# Designing an antibody Fv against TerB

The target is the tellurium resistance protein TerB from Pseudomonas, or possibly one domain of it. The binding site lies mostly on its helices.

Target sequence: MVSETSELLVTLDKLILSLKCTGKTGPAEFFAKKSIELQAGGTADAALQGLSTCIAIAQYGDFTFSEERLLEAVVEAAIRGRN

Starting Fv: VH: QVQLVQSGAEVKKPGSSVKVSCKASGGSFRNHAYSWVRQAPGQGLEWMGGIFPLFGTANYAQKFQGRVTITADESTSTAYMELSSLRSEDTAVYYCARNNLALNALDFWGQGTLVTVSS VL: DIVMTQSPDSLAVSLGERATINCKSSQSFLLGIRPDRRLAWYQQKPGQPPKLLIYWTSTRASGVPDRFSGSGSGTDFTLTISSLQAEDVAVYYCQQPLGSTATFGQGTKVEIK

Here is the predicted structure of the unmutated complex.
């Protein structure tokens, strides 16, 4: 079974790829940094917290509909991962 | 203590531009968005747009698209709003406010900047 | 575009009595995590900038007295002042900062009767 963290990282990678492909460099860098931090022992909890509360950033990212769905999935997985 | 301090009042002629500054202190600048809200005399609040410095991108209300430019300078922790092609109906108090994106709410407000547009 | 409509436009209430302000959105916030929890309320006293009272529909901001409460879901939201005090004389605004737009209601002026 895929763990909560593995599901989060897979979904996050899908979001990052789409943001890069649609030319959204700032957002792509933000989520790429979170992906790295999730995989590091000293920063994972802070990255989970940041991802669990970031839903409003969509209004500044010019996200496509599919990117908004991926962001929602990332946030939901991050919330579950904190519990 | 989070504090937003805006530039002083301005008197402008129709057709000109105004640029208002908003200096943030007491918190992380790049981790919050900064919104601009105006209030004409005796009128309600009108959201103009905002910027998220971490993304380097701004979002604008449709009414102001094409006339407003919102920017941020991380080195000085300052947001800016520039409104062009000024008209008398642009006479208003212009507020900056911090959008706490975790709350999705404007949790701290600047003191306001009166911009008067008169011939 | 989402339109936020407040009612009433003006409200006169005796000291110690309940004041109720309604806010209705033209569309439901159906997408996103907890879309019904995105409404905010602001208080603006004469000559002052607005101040955040309530976020996420019902959560009081820091330092806001217990007499202020928010409720609602879907398109219908309410701000209640359970026992009006003299310092509560202000204009109150609801806001829905959803998606790529943010709008305020037109405001409700609360006065002492």
């Amino acid at each position: 079974m895929v763990s909560e963290t593995s599901e989060l990282l897979v979904t996050l990678d899908k979001l990052i790829l789409s943001l890069k492909c649609t030319g959204k460099t700032g957002p792509a860098e933000f989520f790429a940094k979170k992906s790295i931090e999730l995989q590091a022992g000293g920063t994972a909890d802070a990255a989970l917290q940041g991802l669990s509360t970031c839903i409003a950033i969509a209004q500044y990212g010019d996200f496509t509909f599919s990117e908004e769905r991926l962001l929602e999935a990332v946030v939901e997985a991050a919330i579950r991962g904190r519990n | 203590q989070v504090q937003l301090v805006q530039s002083g009042a301005e008197v402008k002629k129709p057709g000109s531009s105004v640029k208002v500054s908003c200096k943030a202190s007491g918190g992380s600048f790049r981790n919050h968005a900064y919104s601009w809200v105006r209030q004409a005399p005796g009128q309600g609040l009108e959201w103009m747009g905002g910027i998220f410095p971490l993304f380097g991108t701004a979002n604008y209300a449709q009414k102001f698209q094409g006339r407003v430019t919102i920017t941020a300078d991380e080195s000085t922790s300052t947001a800016y709003m520039e409104l062009s092609s000024l008209r008398s109906e642009d006479t208003a108090v212009y507020y900056c406010a911090r959008n706490n994106l975790a709350l999705n709410a404007l949790d701290f407000w600047g003191q306001g900047t009166l911009v008067t547009v008169s011939s | 575009d989402i339109v936020m409509t407040q009612s009433p436009d003006s409200l006169a209430v005796s000291l110690g009595e309940r004041a109720t302000i309604n806010c209705k959105s033209s569309q439901s916030f159906l997408l996103g995590i907890r879309p019904d929890r995105r409404l905010a309320w602001y208080q603006q006293k004469p000559g002052q900038p607005p101040k955040l009272l309530i976020y996420w529909t019902s959560t009081r901001a820091s330092g806001v007295p217990d007499r202020f409460s928010g409720s609602g879901s879907g398109t219908d939201f309410t701000l209640t002042i359970s026992s009006l005090q003299a310092e509560d004389v202000a204009v109150y605004y609801c806001q829905q900062p959803l998606g790529s737009t943010a709008t305020f209601g037109q405001g409700t002026k609360v006065e002492i009767k």

All structures and binding outcomes here are computed, and none comes from an experiment. Numbering is sequential along each chain. Binder residues are marked HC (heavy chain) or LC (light chain), and unmarked residues belong to the target.

Initially, CDR-H2 covers a patch that includes Phe30, Ile57 and Tyr60, while CDR-L1 meets Glu72, Val75 and Glu76. Each variant is compared with the parent sequence, the best design so far.

## 1. HC N99Q

What does lengthening this CDR-H3 amide do?

Prediction: Predicted affinity is higher. HC Asn99 only grazes Gln59 and Tyr60, whereas glutamine hydrogen-bonds to Tyr60, probably because its extra methylene brings the amide within reach. The substitution is carried forward.

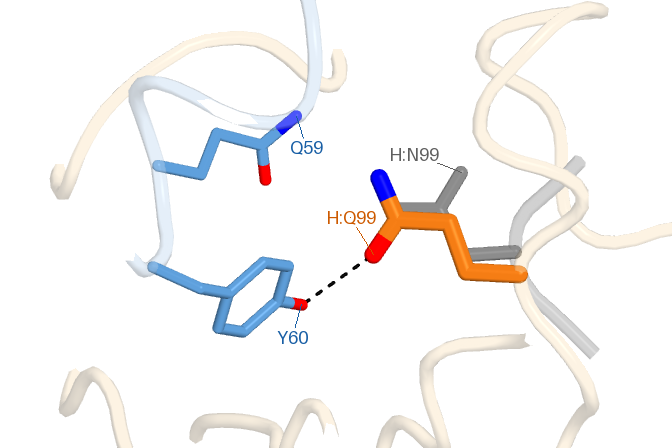
HC N99Q beside Gln59 and Tyr60, with the old side chain gray, the new one orange and target residues blue. Throughout, dashed lines are the polar contacts of just the one model drawn; the text follows the consensus of the predictions, so the two can differ.

## 2. HC F55I, N59L and L101D

How do two aliphatic residues in CDR-H2 and an acid in CDR-H3 fare?

Prediction: The combination is computed to be unfavorable. HC Ile55 loses the phenylalanine's contacts with Gly26, Phe30 and Gly61, and HC Leu59 cannot hydrogen-bond to the Gln59 backbone. HC Asp101 meets Thr53 instead of Ala56, Ile57 and Tyr60. The pose also shifts, and no single cause can be isolated.

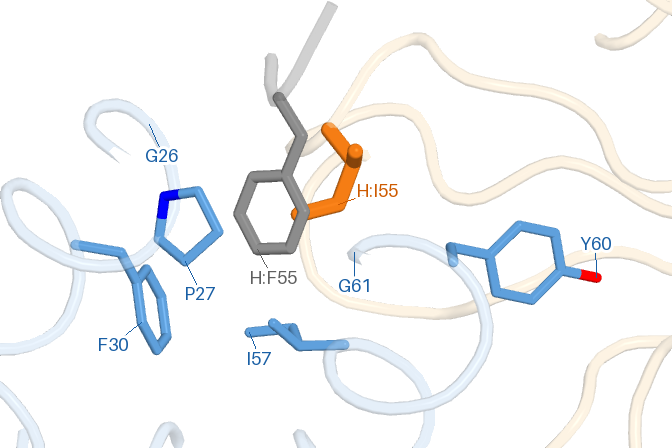
HC F55I near Pro27, Phe30, Ile57 and Tyr60.

## 3. HC S35D and N59R

What follows from placing two charges near Tyr60?

Prediction: Predicted affinity is lower. HC Asp35 turns a faint contact with Tyr60 into a hydrogen bond, and HC Arg59 keeps the Gln59 backbone bond while adding a salt bridge to Asp62. However, HC Gln99 loses its Tyr60 bond and HC Leu101 leaves Ile57, which may outweigh those gains.

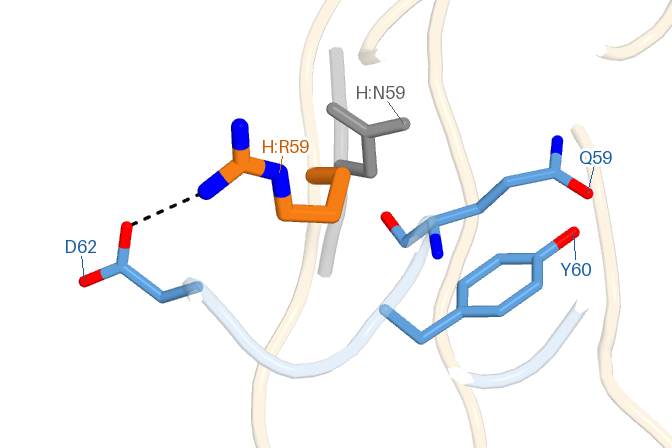
HC N59R with Gln59, Tyr60 and Asp62.

## 4. HC F55M and A102L

What happens with methionine in CDR-H2 and another leucine in CDR-H3?

Prediction: This pair is computed to be strongly unfavorable. In the parent sequence, HC Phe55 packs broadly and HC Ala102 just brushes Thr53. The variant has no reliable pose, so lost aromatic packing is only a possible explanation.

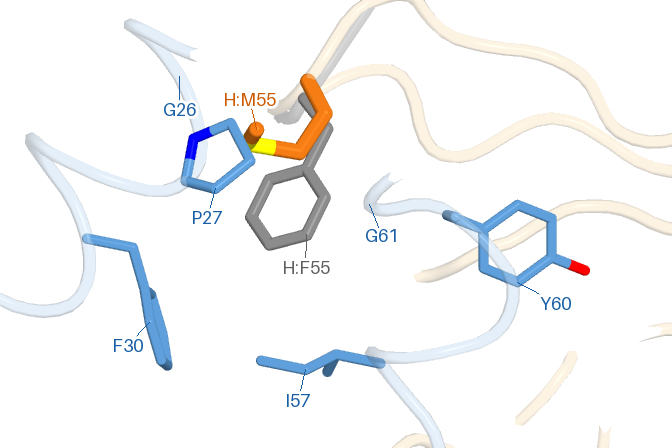
HC F55M laid onto the parent pose, near Pro27, Phe30, Ile57 and Tyr60.

## 5. HC Q99D and A102R

How does CDR-H3 respond to an acid and a base?

Prediction: The variant has lower predicted affinity. HC Asp99 lacks the glutamine's bond to Tyr60, perhaps because it is shorter. HC Arg102 only skims Gln49 and Thr53, adding little over alanine, and HC Asn104 loses contact with Ala56.

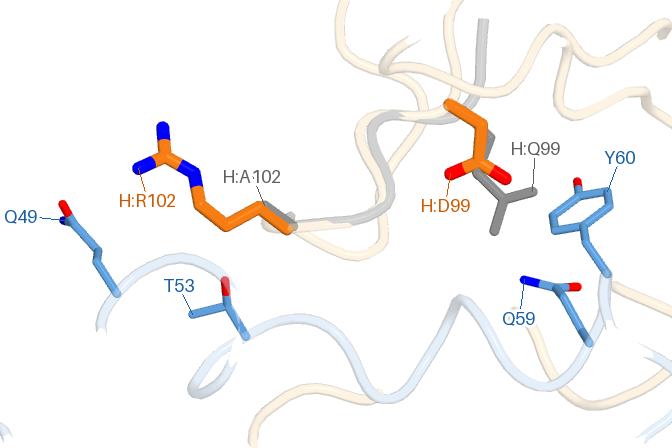
HC Q99D and A102R with Gln49, Thr53, Gln59 and Tyr60.

## 6. HC S35R and T57F

What if large side chains replace two small hydroxyl-bearing ones?

Prediction: Predicted affinity is much lower. HC Arg35 gains hydrogen bonds to Gln59 and Tyr60, but HC Phe57 trades the threonine's bond to the Tyr60 backbone for contact with Asp62. CDR-H3 also loses packing on Tyr60 and Ala56, suggesting that the added bulk disturbs the fit.

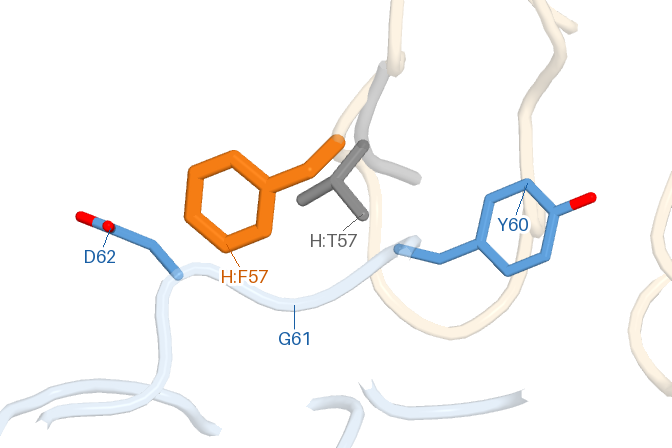
HC T57F beside Tyr60, Gly61 and Asp62.

## 7. HC F52W and LC G99S

What comes of a larger ring in CDR-H2 and a serine in CDR-L3?

Prediction: Together they are computed to be highly unfavorable. In the parent sequence, HC Phe52 rests against Ile57 and Tyr60, and LC Gly99 lightly touches Gln59. Tryptophan might crowd the site, but the variant cannot be placed with confidence.

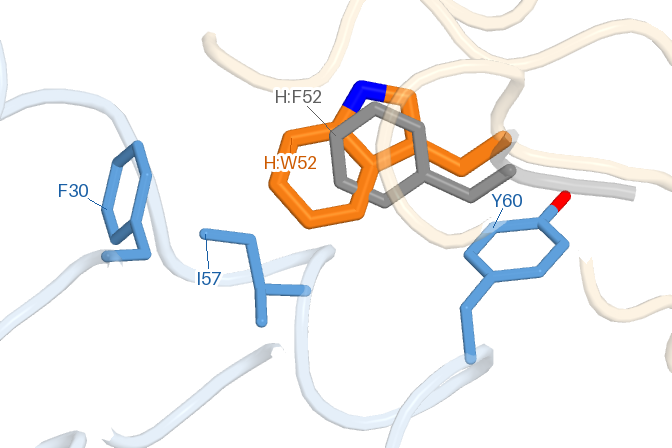
HC F52W with Phe30, Ile57 and Tyr60.

## 8. HC F55K and LC L31M

How do two long, flexible side chains compare with the originals?

Prediction: Far lower affinity is predicted. The substitutions replace HC Phe55 on its largely nonpolar patch and LC Leu31 against Glu72. Burying lysine's charge could be costly, though no dependable pose shows the new contacts.

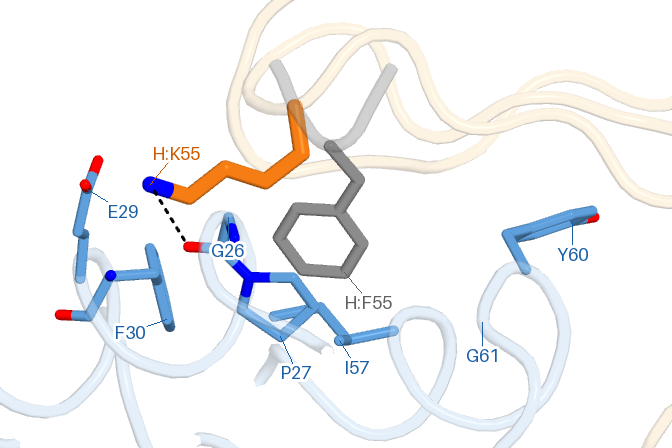
HC F55K near Pro27, Glu29, Phe30 and Tyr60.

## 9. HC I51W and F52W

What do adjacent tryptophans do in CDR-H2?

Prediction: They are computed to be very unfavorable. HC Ile51 scarcely reaches Tyr60, while HC Phe52 packs against it and Ile57. The new pose is uncertain, as with the earlier HC Trp52 variant, which suggests limited room for an indole.

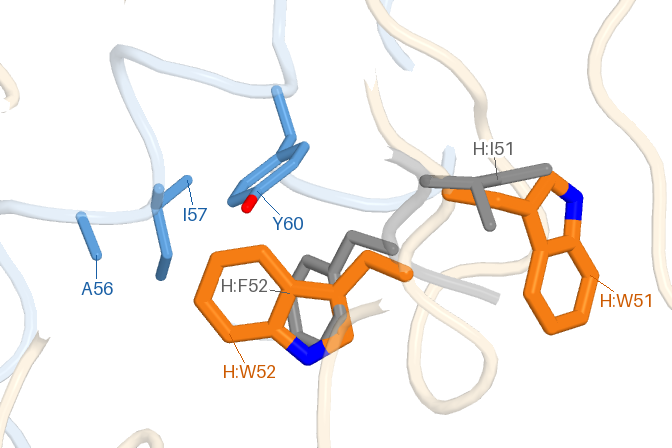
HC I51W and F52W with Ala56, Ile57 and Tyr60.

## 10. HC N59L

What does this leucine do alone?

Prediction: Predicted affinity is lower. Leucine packs against Gln59 and Tyr60 but gives up the asparagine's hydrogen bond to the Gln59 backbone. A new bond from the LC Gly99 backbone to Gln59 apparently does not compensate.

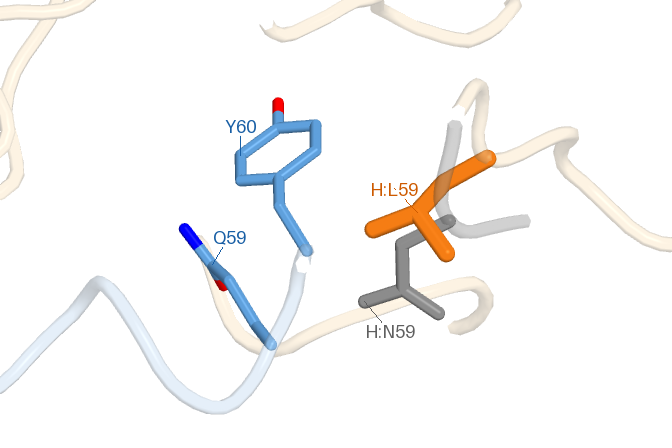
HC N59L beside Gln59 and Tyr60.

## 11. LC G32S, I33V and A102S

How do three modest light-chain substitutions fare?

Prediction: The set is computed to be favorable. LC Ile33 only brushes Glu76 and Ile79 in the parent sequence, whereas the smaller valine settles against Glu72, Val75 and Glu76. LC Ser32 and LC Ser102 add faint contacts with Glu72 and Gln59, respectively. Closer packing may explain the gain, but the effects cannot be separated. All three are carried forward.

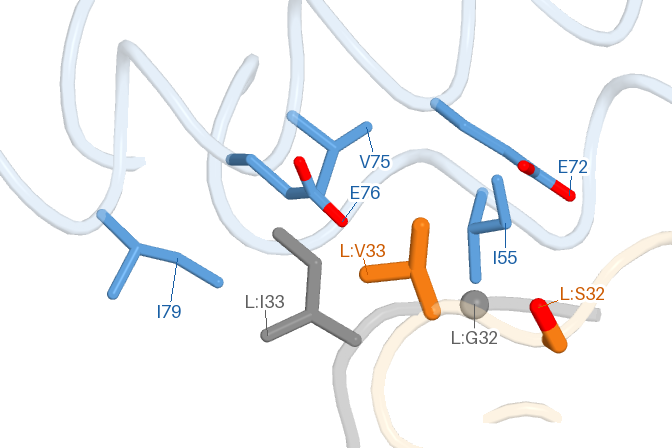
LC I33V and G32S near Ile55, Glu72, Val75, Glu76 and Ile79.

## 12. HC Q99D

What is this aspartate's effect by itself?

Prediction: It lowers predicted affinity. HC Gln99 now hydrogen-bonds to both Gln59 and Tyr60, while aspartate hardly reaches either. Its shorter length is a likely cause, and its charge may contribute.

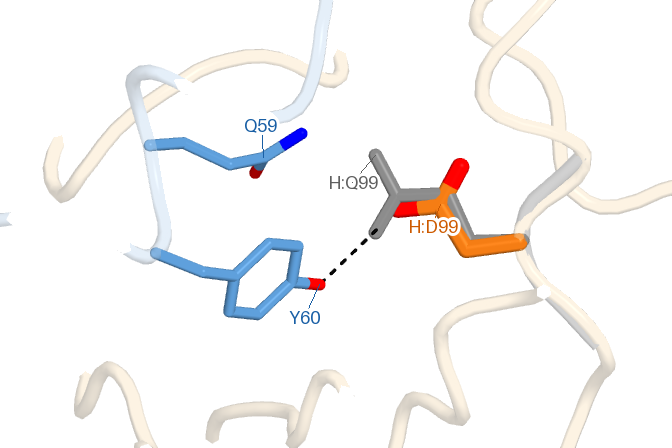
HC Q99D with Gln59 and Tyr60, the parent laid onto the variant's pose.

## 13. HC A102K, LC L31D and LC T57A

What results from altering CDR-H3, CDR-L1 and CDR-L2 together?

Prediction: This variant is computed to be unfavorable. HC Lys102 contacts Thr53 more fully than alanine does, but LC Asp31 loses the leucine's packing against Glu72, possibly through charge repulsion. LC position 57 makes no lasting contact either way.

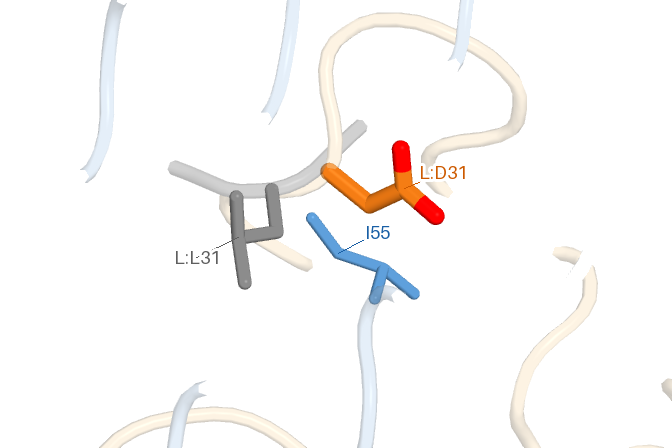
LC L31D with Ile55, the parent laid onto the variant's pose.

## 14. HC T57V and Q99N

What if a hydroxyl becomes a methyl and an amide is shortened?

Prediction: Lower affinity is predicted. HC Val57 touches Tyr60 but cannot bond to its backbone as threonine does, and HC Asn99 loses the glutamine's bonds to Gln59 and Tyr60. Either loss could matter.

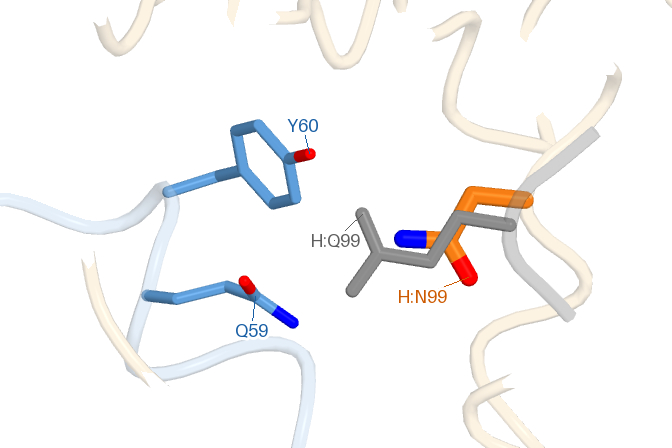
HC Q99N beside Gln59 and Tyr60.

## 15. HC L54P and LC R37Y

How do proline in CDR-H2 and tyrosine in CDR-L1 affect binding?

Prediction: Predicted affinity is higher. HC Pro54 keeps the leucine's contact with Phe30, and LC position 37 has no persistent contact before or after, so direct contacts do not explain the gain. Neighboring adjustments may contribute: HC Phe52 gains packing on Phe30, HC Phe55 on Phe63 and HC Asn59 on Gln59. Some contacts with Gly26 and Ala56 are lost, as is the HC Gln99 bond to Gln59. Both substitutions are kept.

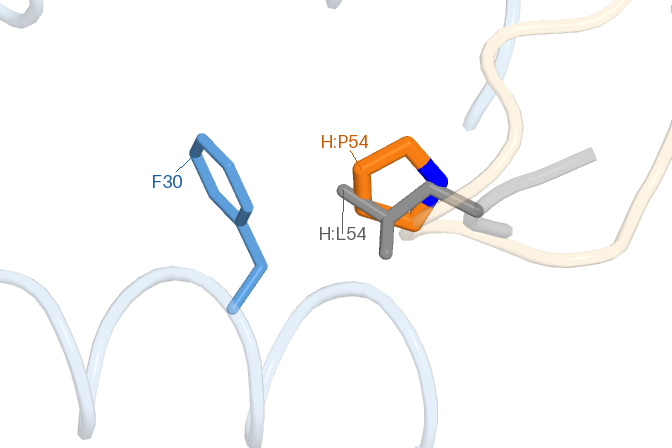
HC L54P beside Phe30.

## 16. HC F55I

What does isoleucine alone do here?

Prediction: The substitution is computed to be unfavorable. Isoleucine touches Gly26, Pro27 and Phe30 but loses the ring's contacts with Phe31, Ile57, Tyr60, Gly61 and Phe63. It seems too small to span the patch. LC Val33 also loses Glu76.

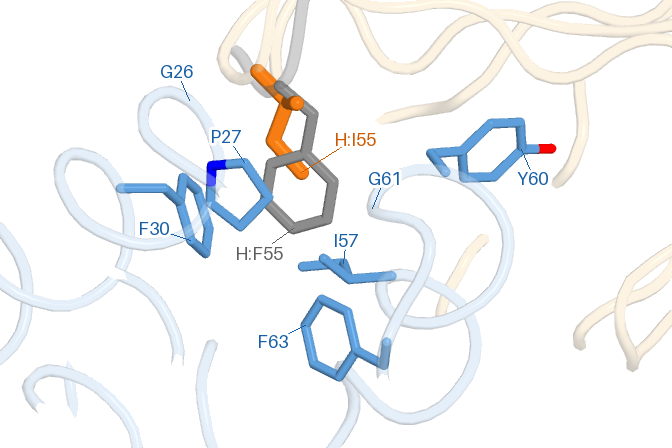
HC F55I near Pro27, Phe30, Ile57, Tyr60 and Phe63.

## The final design and its lessons

Variant 15 is the best overall, combining HC L54P and N99Q with LC G32S, I33V, R37Y and A102S. Its predicted binding is far better than the starting design's, and its interface is modelled with moderate confidence.

Final sequence: VH: QVQLVQSGAEVKKPGSSVKVSCKASGGSFRNHAYSWVRQAPGQGLEWMGGIFPPFGTANYAQKFQGRVTITADESTSTAYMELSSLRSEDTAVYYCARQNLALNALDFWGQGTLVTVSS VL: DIVMTQSPDSLAVSLGERATINCKSSQSFLLSVRPDYRLAWYQQKPGQPPKLLIYWTSTRASGVPDRFSGSGSGTDFTLTISSLQAEDVAVYYCQQPLGSTSTFGQGTKVEIK

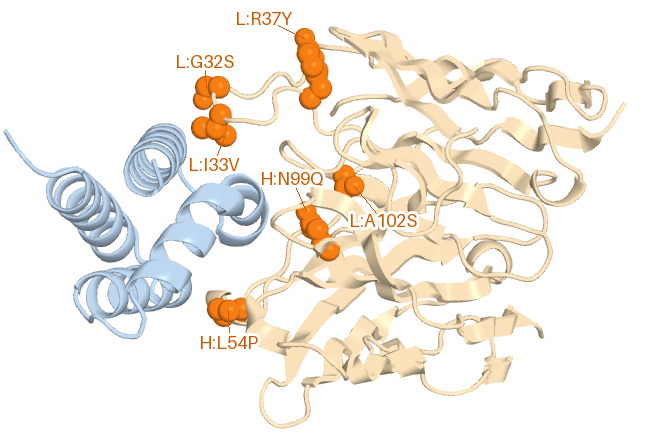
The final complex, with the target pale blue, the binder pale orange and side chains that differ from the start as orange spheres.

The predictions favor a binder that surrounds Tyr60 with aromatic packing and neutral hydrogen-bonding groups. HC Phe55 spans the nonpolar patch, supported by HC Phe52, with HC Pro54 on Phe30 and HC Leu101 on Ile57. HC Gln99 has the length to bond to Tyr60, HC Thr57 offers a hydroxyl to its backbone, and asparagine is preferred to leucine at HC position 59. Compact LC Val33 covers Ile55, Val75 and Glu76.

The predictions most directly disfavor replacing HC Phe55 with isoleucine, shortening HC Gln99 or making HC Asn59 nonpolar. Tryptophan at HC position 52, loss of the HC Thr57 hydroxyl and new interface charges also look best avoided, although that evidence comes mostly from combined substitutions.